An aspartate on a strand of the target gives this site its character: a negative charge set among mostly greasy neighbors, waiting for a positive partner. The target is bacterial dephospho-CoA kinase, the enzyme that completes coenzyme A synthesis. The binder is a nanobody. All structures here are modelled, and each verdict on binding is a computed one, drawn from how a structure prediction model rated the interface; nothing was measured.

Target sequence: MKIIGIGGMNGSGKDTVAKYLSEKFGFLNASATEMFLEELKKRGWPPDRESKRKLSAEWRREFGLGVIVDKGVELFNADPKKYKGLAVGSLRNPGEADRVHELGGIMLWVDAEPSIRYERIQKNLAERKGTHVEENKTFEEFLAEEKAEMKHSGDAATLSMGDVKARADITLDNSANVDSFKKTIEKALAAYL

Starting binder, the first template: QVQLVESGGGSVQAGGSLRLSCAASGTTLKIFVVGWFRQAPGKEREGVAALFVNSGYTYYADSVKGRFTVSLDNAKNTVYLQMNSLKPEDTALYYCAALFLDGGTIRGGEDDLYWGQGTQVTVSA

Computed backbone of the complex, before any changes:
């Protein structure tokens, strides 16, 4: 079973990798976000940040630091002839990256120019009008928050996105257009796919 | 201009070994990702091994895992494929392909995967 773990900067378009692998190469697109949302729905818990944190902590205590990857493997094994591989997106913890490697998979990190990532995030907020309470952030505020997310907070339970990046086998840049990015994915994974 | 030159192919009996080399020239940049590919007559080209230099991570196709080993000599900018316990099914034209990057990030479009011309491996029953 081919396994590709995907992490990346906010606003980098990292979801495009798993989507493209699914559409072009027949991979199962296993989203950490969707797994959390499905479990929250089963429990009757609201789909908010606090519930996701609680569930994430519970799963890691009960099933280990690679729980998201392992659940993706379970989904793949439920119908192993349906897919050519497993793509696990939105990995934010280094334990998940370590699990990808333990299973013989590779880790990708997706990035783009900070100004482009900021513009994409601002555009998405504008298109989602209504339920979001967040105010528009300045570019400088965006950079400050991102720097904090990449740093260890001093709390052993709060792992940095920088530790996920450090485990990446290759970094893909998504600053240009989507067709260029698809070619980047194919070049990076040519021998693997 | 960047060139990759494979060597070390040849004919061996089943159970034998060969070591392929892929030497890079025409660039001051180092190999960042390298893949070994093979194409048997009438078949599509397939990836058999890869090395991701930044992490040191290696990938092997199931058909060659445990028999093939990829390695890199950074000083010579040369990649090797050690092929042990060869089978008639390993008979193919073997290619290396590499990305040469400064800074470790792939951009789309014109950042190219460079290909060698290939070296023939023939394994007799």
């Amino acid at each position: 079973m081919k396994i590709i773990g995907i992490g990346g900067m906010n606003g980098s378009g990292k979801d495009t990798v798993a989507k493209y692998l699914s559409e072009k190469f027949g991979f199962l697109n296993a989203s950490a976000t969707e797994m959390f949302l499905e479990e929250l729905k089963k429990r009757g818990w609201p789909p908010d940040r606090e519930s996701k944190r609680k569930l994430s902590a519970e799963w890691r205590r009960e099933f280990g630091l690679g729980v998201i990857v392992d659940k993706g493997v379970e989904l793949f094994n439920a119908d192993p002839k349906k897919y050519k591989g497993l793509a696990v997106g939105s990995l934010r913890n280094p334990g998940e990256a370590d699990r990808v490697h333990e299973l013989g998979g590779i880790m990708l990190w997706v990035d783009a120019e900070p100004s482009i990532r900021y513009e994409r995030i601002q555009k998405n907020l504008a298109e989602r009008k209504g339920t979001h309470v967040e105010e528009n952030k300045t570019f400088e505020e965006f950079l400050a928050e991102e720097k904090a997310e990449m740093k260890h907070s001093g709390d052993a339970a709060t792992l940095s996105m920088g530790d996920v990046k450090a485990r990446a086998d290759i970094t893909l840049d998504n600053s240009a257009n989507v067709d260029s990015f698809k070619k980047t994915i194919e070049k990076a994974l040519a021998a693997y796919l | 201009q960047v060139q990759l030159v494979e060597s070390g192919g040849g004919s061996v009996q089943a159970g034998g070994s060969l070591r392929l080399s892929c030497a890079a020239s025409g660039t001051t940049l180092k190999i960042f990702v390298v893949g070994w590919f093979r194409q048997a007559p009438g078949k599509e080209r397939e990836g058999v091994a890869a090395l991701f230099v930044n992490s040191g991570y290696t990938y092997y196709a199931d058909s060659v895992k445990g028999r093939f080993t990829v390695s890199l000599d950074n000083a010579k900018n040369t990649v090797y494929l050690q092929m042990n316990s060869l089978k008639p099914e390993d008979t193919a034209l073997y290619y290396c392909a590499a990305l040469f990057l400064d800074g470790g990030t792939i951009r789309g479009g014109e950042d190219d995967l460079y290909w060698g011309q290939g070296t023939q491996v023939t394994v007799s029953a």

Numbering runs straight along each chain, not by an antibody scheme. The aspartate is target Asp173, and binder Arg107, in CDR3, forms a salt bridge with it. Next to Arg107, binder Ile106 pairs backbone to backbone with target Thr171 and Asp173. CDR2 covers a second patch around target His101, Gly105 and Asp169, where binder Phe52, Ser55 and Tyr57 sit. Each mutant below is compared with the template of the moment.

### Mutant 1

Q: Could you kindly advise me whether p.Val53Ala + p.Thr105Ile + p.Glu110Ile weakens or strengthens the grip of this binder on the target?

A: It is predicted to weaken it, so the template stays. The contacts don't say why. In CDR3, Ile105 still packs against target Thr171 and Asp173, as Thr105 does. Position 53 in CDR2 and position 110 in CDR3 have no steady target contact before or after. Both CDR3 edits add greasy surface, but no single edit can be blamed.

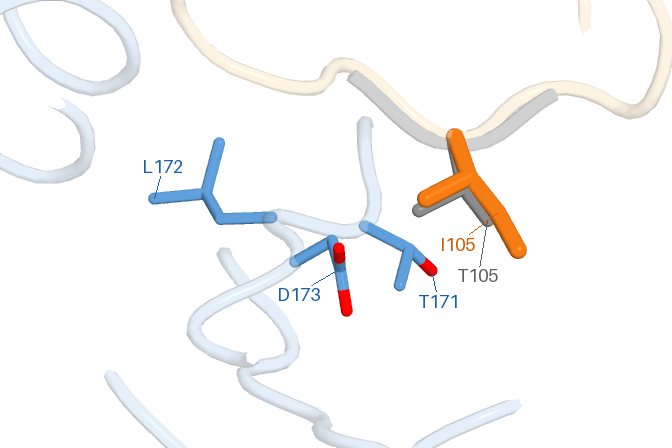
The p.Thr105Ile edit beside target Thr171, Leu172 and Asp173, with the old side chain in gray, the new one in orange and the target's residues in blue. Here and below, any dashes link polar atoms that lie close in one sampled model; the text counts only contacts that most of the models share.

### Mutant 2

Q: Up, down, or flat: binding after p.Leu113Ile?

A: Down, and by a large margin in the prediction; the template is kept. Leu113, late in CDR3, only grazes target Lys187 and Ala190. Ile113 rests more firmly on Lys187, yet contacts elsewhere in the loop go: Thr105 with Asp173, Ile106 with Ala188, and the backbone hydrogen bond from Gly108 to Thr184. The two side chains are equally greasy, so the change of shape probably disturbs the loop.

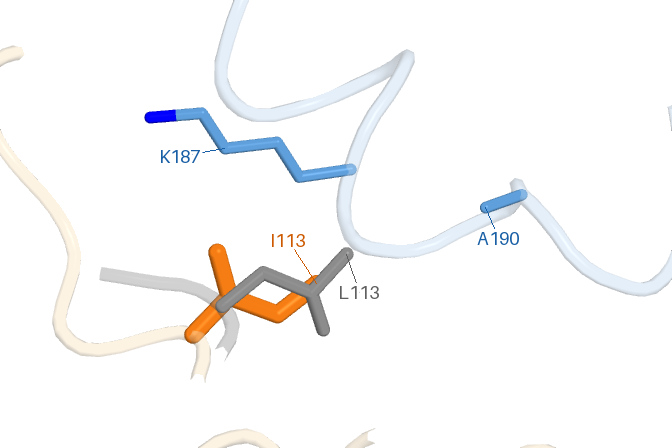
The p.Leu113Ile edit near target Lys187 and Ala190.

### Mutant 3

Q: If we swap in the p.Ile106Met + p.Arg107Thr + p.Gly108Ile variant, does the binder hold onto the target any differently?

A: Yes, it is predicted to lose much of its hold, and the template stands. Met106 keeps its contact with target Ile170 but loses Thr184, Ala188 and the backbone pairing with Thr171 and Asp173. Thr107 has no charge to offer Asp173, so the salt bridge goes. Ile108 only brushes Ser180 and Thr184, without Gly108's backbone hydrogen bond to Thr184. Binder Asn54 gains a hydrogen bond to the backbone of Ala168. Losing so much of the CDR3 contact likely outweighs that, though the edits can't be separated.

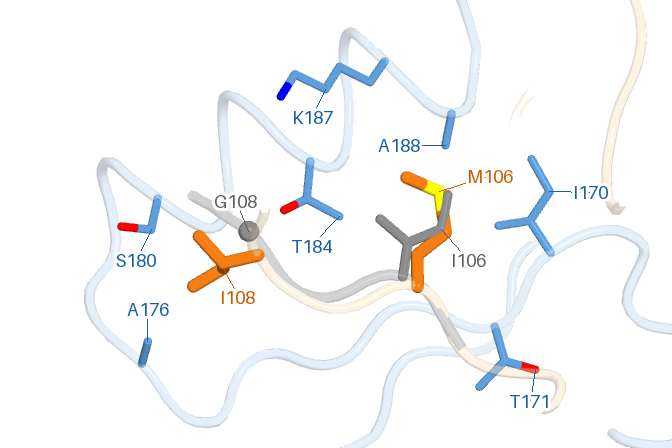
The p.Ile106Met and p.Gly108Ile edits among target Ile170, Thr171, Ala176, Ser180, Thr184, Lys187 and Ala188.

### Mutant 4

Q: Does the p.Val33Trp variant represent an improvement in binding to the target?

A: No, it is a large predicted regression, and the template remains. Val33, in CDR1, lightly touches target Ile170 and Ala188. With Trp33 the model places the binder differently, the new ring lying against target Pro46 and Pro47. Tryptophan is far bulkier than valine, so it probably doesn't fit the original spot.

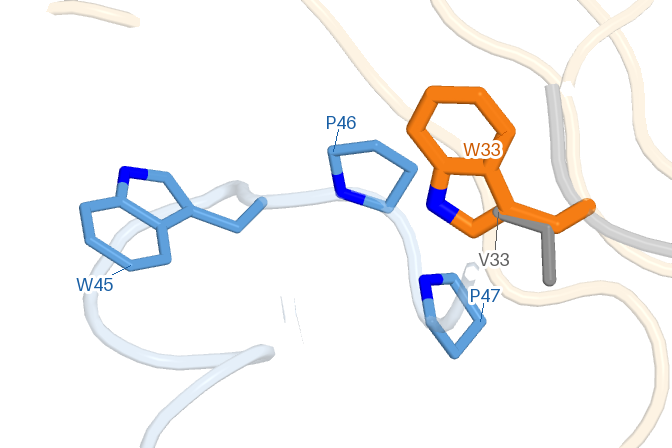
The p.Val33Trp edit near target Trp45, Pro46 and Pro47, with the old binder laid onto the new pose.

### Mutant 5

Q: If it isn't too much trouble, could you let me know whether p.Gly108Ala is likely to hurt the interaction with the target?

A: No, it should actually help: the predicted binding is better, and Ala108 joins the template. Gly108, in CDR3, makes a backbone hydrogen bond to target Thr184. Ala108 gives that up and packs against Ser180 instead. The likely benefit is a small methyl group that adds contact without much bulk.

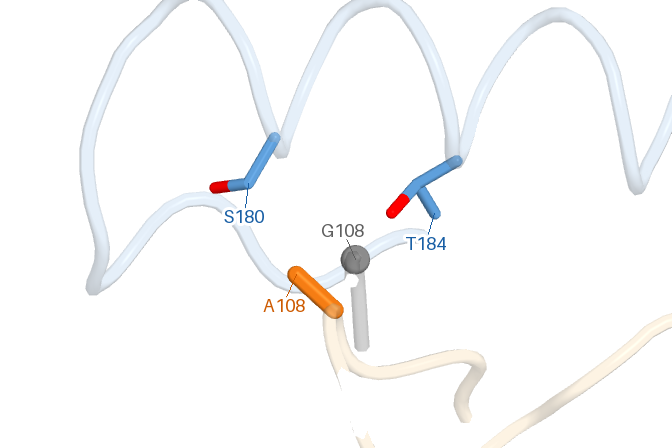
The p.Gly108Ala edit beside target Ser180 and Thr184.

### Mutant 6

Q: Could you kindly advise me whether p.Phe32Tyr + p.Ser55Thr + p.Tyr57Phe weakens or strengthens the grip of this binder on the target?

A: It is predicted to strengthen it, and all three edits enter the template. In CDR1, Tyr32 still packs on target Ile170 and adds a hydrogen bond to the backbone of Thr171. In CDR2, Thr55 keeps Ser55's hydrogen bond and packing with Asp169. Phe57 loses the hydrogen bond to Gly104's backbone and the contact with Ile106, but touches His101 while staying on Gly104, Gly105 and Asp169. Elsewhere, Val33 now packs on Ile170, Leu99 on Ala188, and Asn54 bonds to Ala168's backbone; Tyr59 leaves Ala191, Ile106 leaves Ala188, and binder Gly104 stops pairing with Thr171. Tyr32's added hydroxyl may contribute, but the edits came together and none earns sole credit.

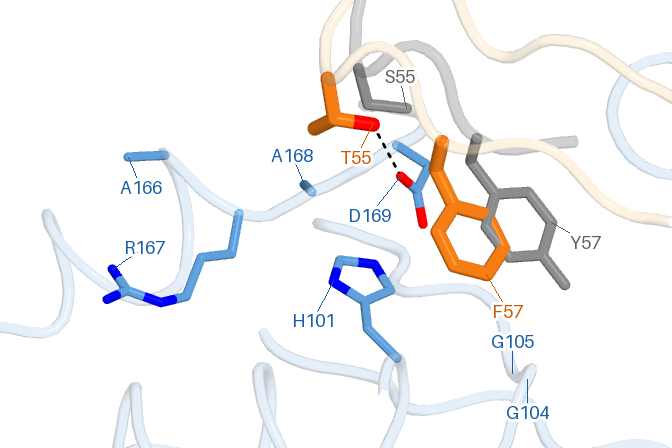
The p.Tyr57Phe and p.Ser55Thr edits around target His101, Gly104, Gly105, Ala166, Arg167, Ala168 and Asp169.

### Mutant 7

Q: Up, down, or flat: binding after p.Ile106Val?

A: Flat, by the prediction, so the template is unchanged. Val106 keeps the backbone pairing with target Thr171 and Asp173 and the packing on Leu172 and Thr184, trading Ile170 for Ala188. Nearby contacts shift in both directions. Valine is only slightly smaller and just as greasy, which probably explains the tie.

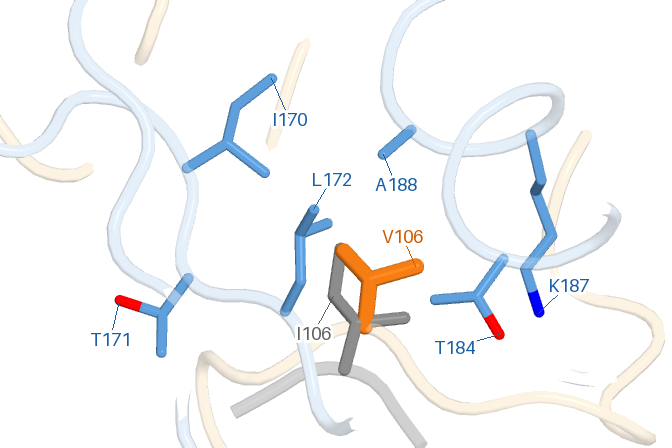
The p.Ile106Val edit among target Ile170, Thr171, Leu172, Thr184, Lys187 and Ala188.

### Mutant 8

Q: If we swap in the p.Phe52Asp + p.Leu99Ile + p.Leu113Ala variant, does the binder hold onto the target any differently?

A: Yes, it is predicted to lose hold badly, and the template stays. In the template, CDR2's Phe52 packs on target Ile106, Asp169 and Ile170; in CDR3, Leu99 packs on Ala188 and Leu113 skims Lys187 and Ala190. The model can't settle on a reliable placement for the mutant, so its new contacts can't be read. Asp52 would bring a negative charge toward Asp169, a plausible source of trouble, but the edits aren't separated.

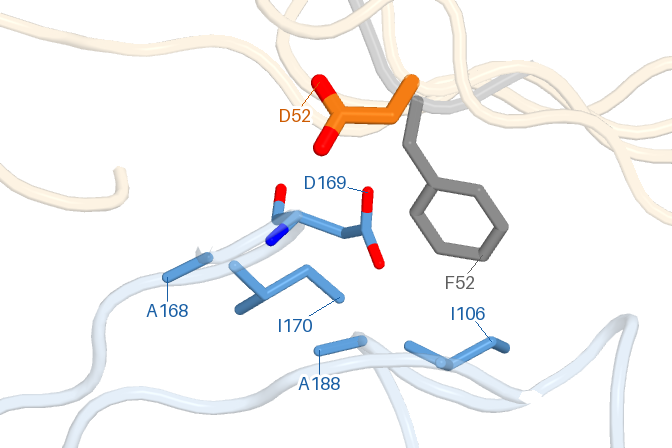
The p.Phe52Asp edit near target Ile106, Ala168, Asp169, Ile170 and Ala188, with the variant laid onto the earlier design's pose.

### Mutant 9

Q: Does the p.Gly104Met variant represent an improvement in binding to the target?

A: No; predicted binding is neither better nor worse, and the template carries on. Position 104, in CDR3, just grazes target Thr171 with either residue. The salt bridge between Arg107 and Asp173 disappears from the model, yet the verdict doesn't move. With so little contact at 104, a larger side chain probably has little to gain there.

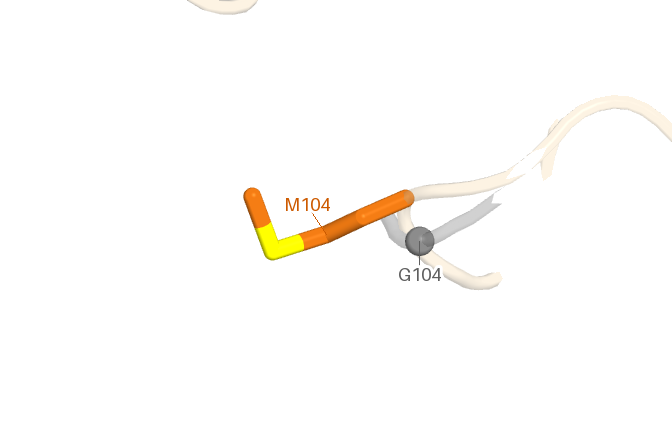
The p.Gly104Met edit, with no target residue close enough to be drawn.

### Mutant 10

Q: If it isn't too much trouble, could you let me know whether p.Tyr32Ser + p.Thr55Ser + p.Thr105Ser is likely to hurt the interaction with the target?

A: No, the interaction probably stays the same, and the template does too. Ser32 loses both the packing on target Ile170 and the hydrogen bond to Thr171's backbone. Ser55 keeps its hold on Asp169. Ser105 keeps Thr171 but drops Leu172 and Asp173. Val33, Asn54 and Phe57 each lose a contact as well, while Phe57 gains Tyr192, Tyr59 gains Ala191 and Ile106 gains Lys187. Those gains may offset the losses.

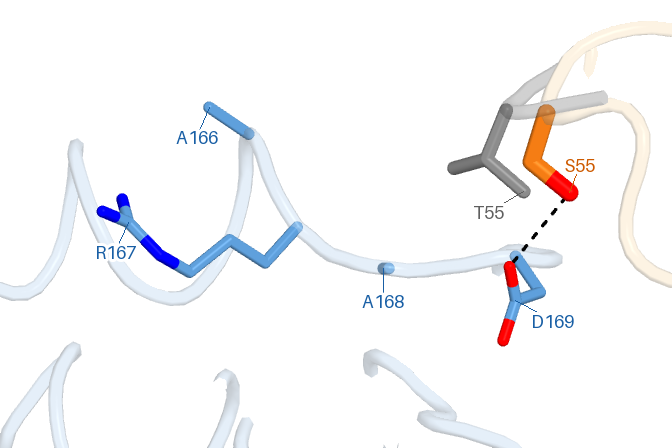
The p.Thr55Ser edit near target Ala166, Arg167, Ala168 and Asp169.

### Mutant 11

Q: Could you kindly advise me whether p.Thr105Ser weakens or strengthens the grip of this binder on the target?

A: Neither; the predicted grip is essentially unchanged, and the template keeps Thr105. Ser105 packs on target Thr171, Leu172 and Asp173 just as threonine does. Both side chains are small and carry a hydroxyl, so the missing methyl group seems to matter little.

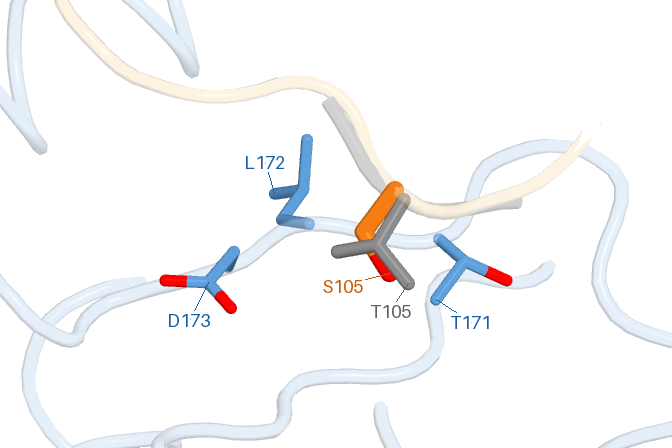
The p.Thr105Ser edit against target Thr171, Leu172 and Asp173.

### Mutant 12

Q: Up, down, or flat: binding after p.Tyr32His + p.Thr55Asp + p.Leu99Phe?

A: Down, with a large predicted loss; the template holds. The binder moves to another part of the target, where His32 meets Glu34, Asp55 forms a salt bridge with Lys41, and Phe99 packs on Thr33 and Leu37. At the original site, Asp55 would put a negative charge beside Asp169, and that repulsion may help drive the move. The combination leaves this unproven.

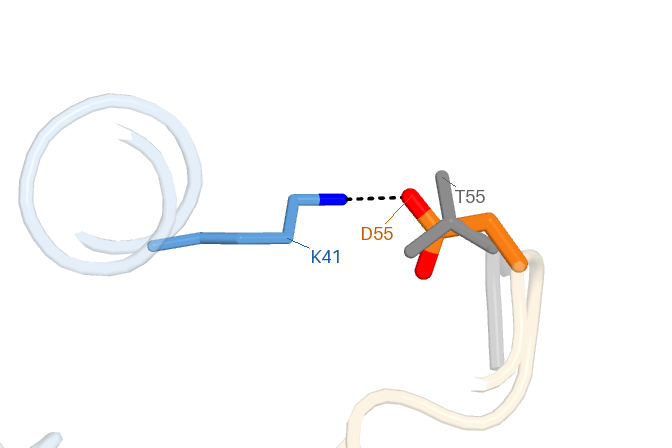
The p.Thr55Asp edit near target Lys41, with the old binder laid onto the new pose.

### Mutant 13

Q: If we swap in the p.Phe57Arg variant, does the binder hold onto the target any differently?

A: Yes, it is predicted to hold on better, and Arg57 enters the template. Phe57 packs on target His101, Gly104, Gly105 and Asp169. Arg57 still packs on His101, and adds hydrogen bonds to His101 and to Gly105's backbone plus a salt bridge with Asp169. In CDR3, Asp111 also gains a salt bridge with Lys187. A positive charge facing Asp169 is the likely advantage.

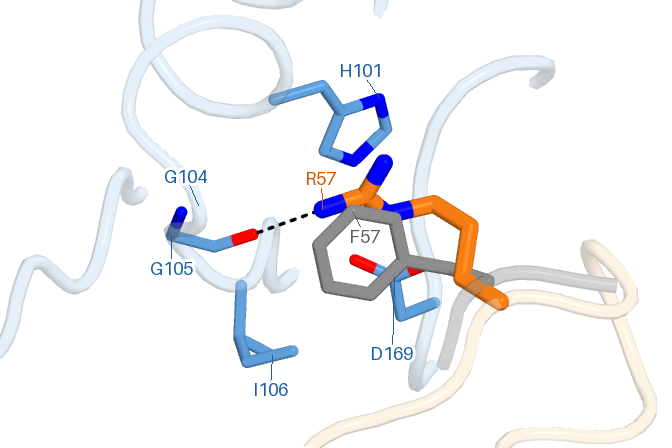
The p.Phe57Arg edit among target His101, Gly104, Gly105, Ile106 and Asp169.

### Mutant 14

Q: Does the p.Thr105Ser + p.Asp111Leu + p.Leu113Tyr variant represent an improvement in binding to the target?

A: No, it is a large predicted regression, and the template stays. Ser105 and Tyr113 keep the contacts of the residues they replace. Leu111 still packs on target Thr184 and keeps the backbone hydrogen bond to Lys187, but loses the side-chain hydrogen bond to Thr184 and the salt bridge with Lys187. Over in CDR2, Arg57 loses its hydrogen bonds and its salt bridge with Asp169, while Tyr59 moves onto Gly104 and Gly105. Those lost polar contacts fit the drop, but which edit causes it is open.

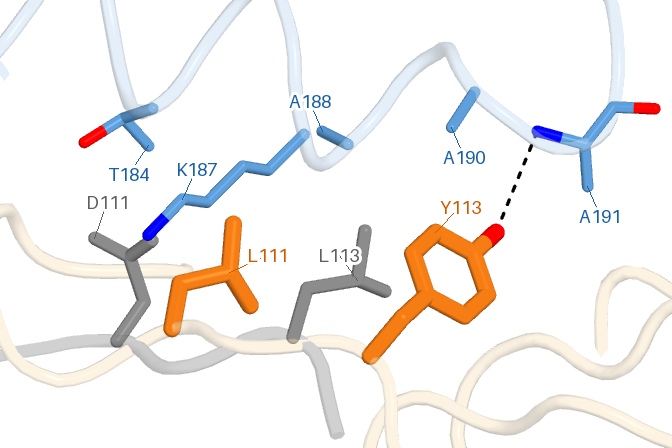
The p.Asp111Leu and p.Leu113Tyr edits near target Thr184, Lys187, Ala188, Ala190 and Ala191.

### Mutant 15

Q: If it isn't too much trouble, could you let me know whether p.Leu99Phe + p.Gly104Tyr + p.Asp111Glu is likely to hurt the interaction with the target?

A: No, the interaction probably stays the same, and the template is kept. Phe99 packs on target Ala188 and now Lys187 too. Tyr104 only skims Thr171, as glycine does. Glu111 loses all of Asp111's steady contacts with Thr184 and Lys187, and Arg107 loses its salt bridge with Asp173. Phe99's larger surface may make up some of the difference.

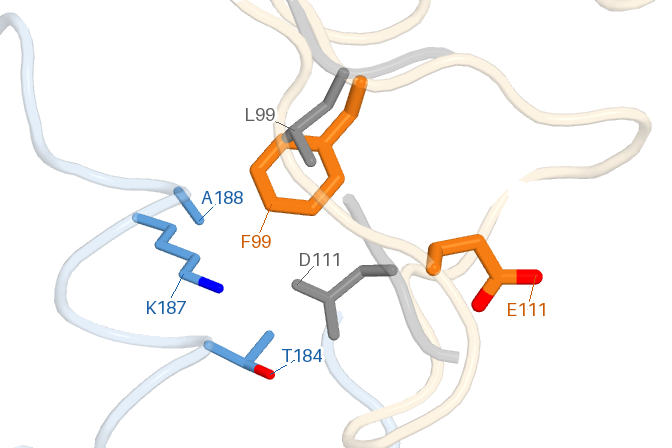
The p.Asp111Glu and p.Leu99Phe edits near target Thr184, Lys187 and Ala188.

### Mutant 16

Q: Could you kindly advise me whether p.Phe52Gly weakens or strengthens the grip of this binder on the target?

A: It is predicted to weaken it greatly, so Phe52 stays in the template. Phe52 packs on target Ile106, Asp169 and Ile170; Gly52 has no side chain to reach them. Tyr59 shifts onto Gly104, Gly105 and Ile106, but Arg57 loses its hydrogen bond to Gly105's backbone and Asp111 lets go of Thr184. The missing aromatic surface is the likely cause.

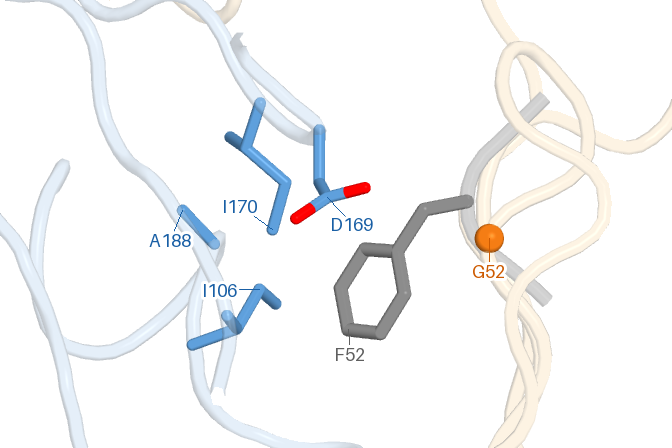
The p.Phe52Gly edit near target Ile106, Asp169, Ile170 and Ala188.

### Mutant 17

Q: Up, down, or flat: binding after p.Tyr32Leu?

A: Down, by a large predicted margin, and the template keeps Tyr32. Leu32 loses the packing on target Ile170 and can't replace the hydrogen bond to Thr171's backbone. Arg57 also gives up its hydrogen bonds and its salt bridge, merely packing on Asp169, while Ile106 gains Ile170 and Ala188. The loss of polar contacts at both positions probably outweighs that gain.

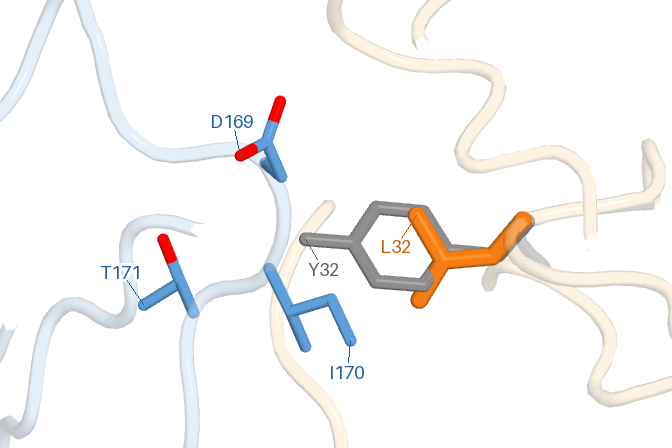
The p.Tyr32Leu edit near target Asp169, Ile170 and Thr171.

### The final design

The best design is the template left by mutant 13. It differs from the start by p.Phe32Tyr + p.Ser55Thr + p.Tyr57Arg + p.Gly108Ala, and is predicted to bind far better.

Final binder: QVQLVESGGGSVQAGGSLRLSCAASGTTLKIYVVGWFRQAPGKEREGVAALFVNTGRTYYADSVKGRFTVSLDNAKNTVYLQMNSLKPEDTALYYCAALFLDGGTIRAGEDDLYWGQGTQVTVSA

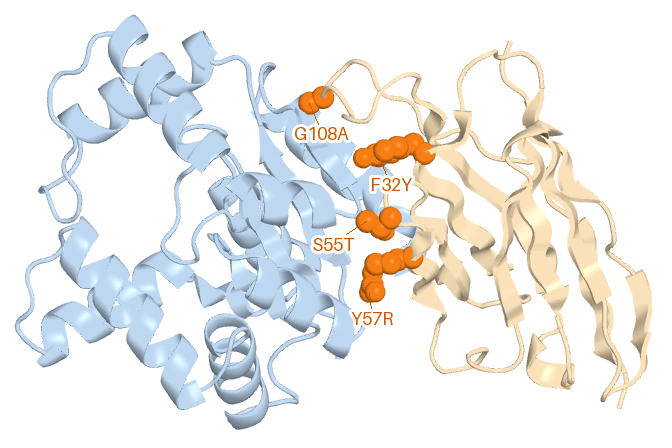
The whole final complex, with the target in pale blue, the binder in pale orange and the side chains that differ from the start as orange spheres.

### What this target wants from a binder

The predictions favor a CDR2 that is aromatic at 52 and positive at 57. Phe52 covers target Ile106, Asp169 and Ile170, and glycine alone there costs a great deal. Arg57 answers Asp169 while reaching His101 and Gly105. Position 55 suits a small hydroxyl side chain, serine or threonine. Extra negative charge near Asp169 is best avoided, though aspartate at 52 and 55 was tried only in combinations.

In CDR1, tyrosine at 32 is favored over leucine; serine passed without loss, but only alongside other edits. Position 33 should stay small, since tryptophan shifts the whole pose.

In CDR3, isoleucine or valine at 106 keeps the backbone pairing with Thr171 and Asp173. Serine and threonine serve equally at 105, and alanine beats glycine at 108. Leu113 is best left alone, as even isoleucine is costly. Arg107 suits Asp173 by charge, yet its salt bridge vanished twice without a predicted penalty, so its weight is uncertain. So is that of Asp111: its contacts with Thr184 and Lys187 look useful, but the glutamate combination did without them. Position 104 has little contact and tolerates change.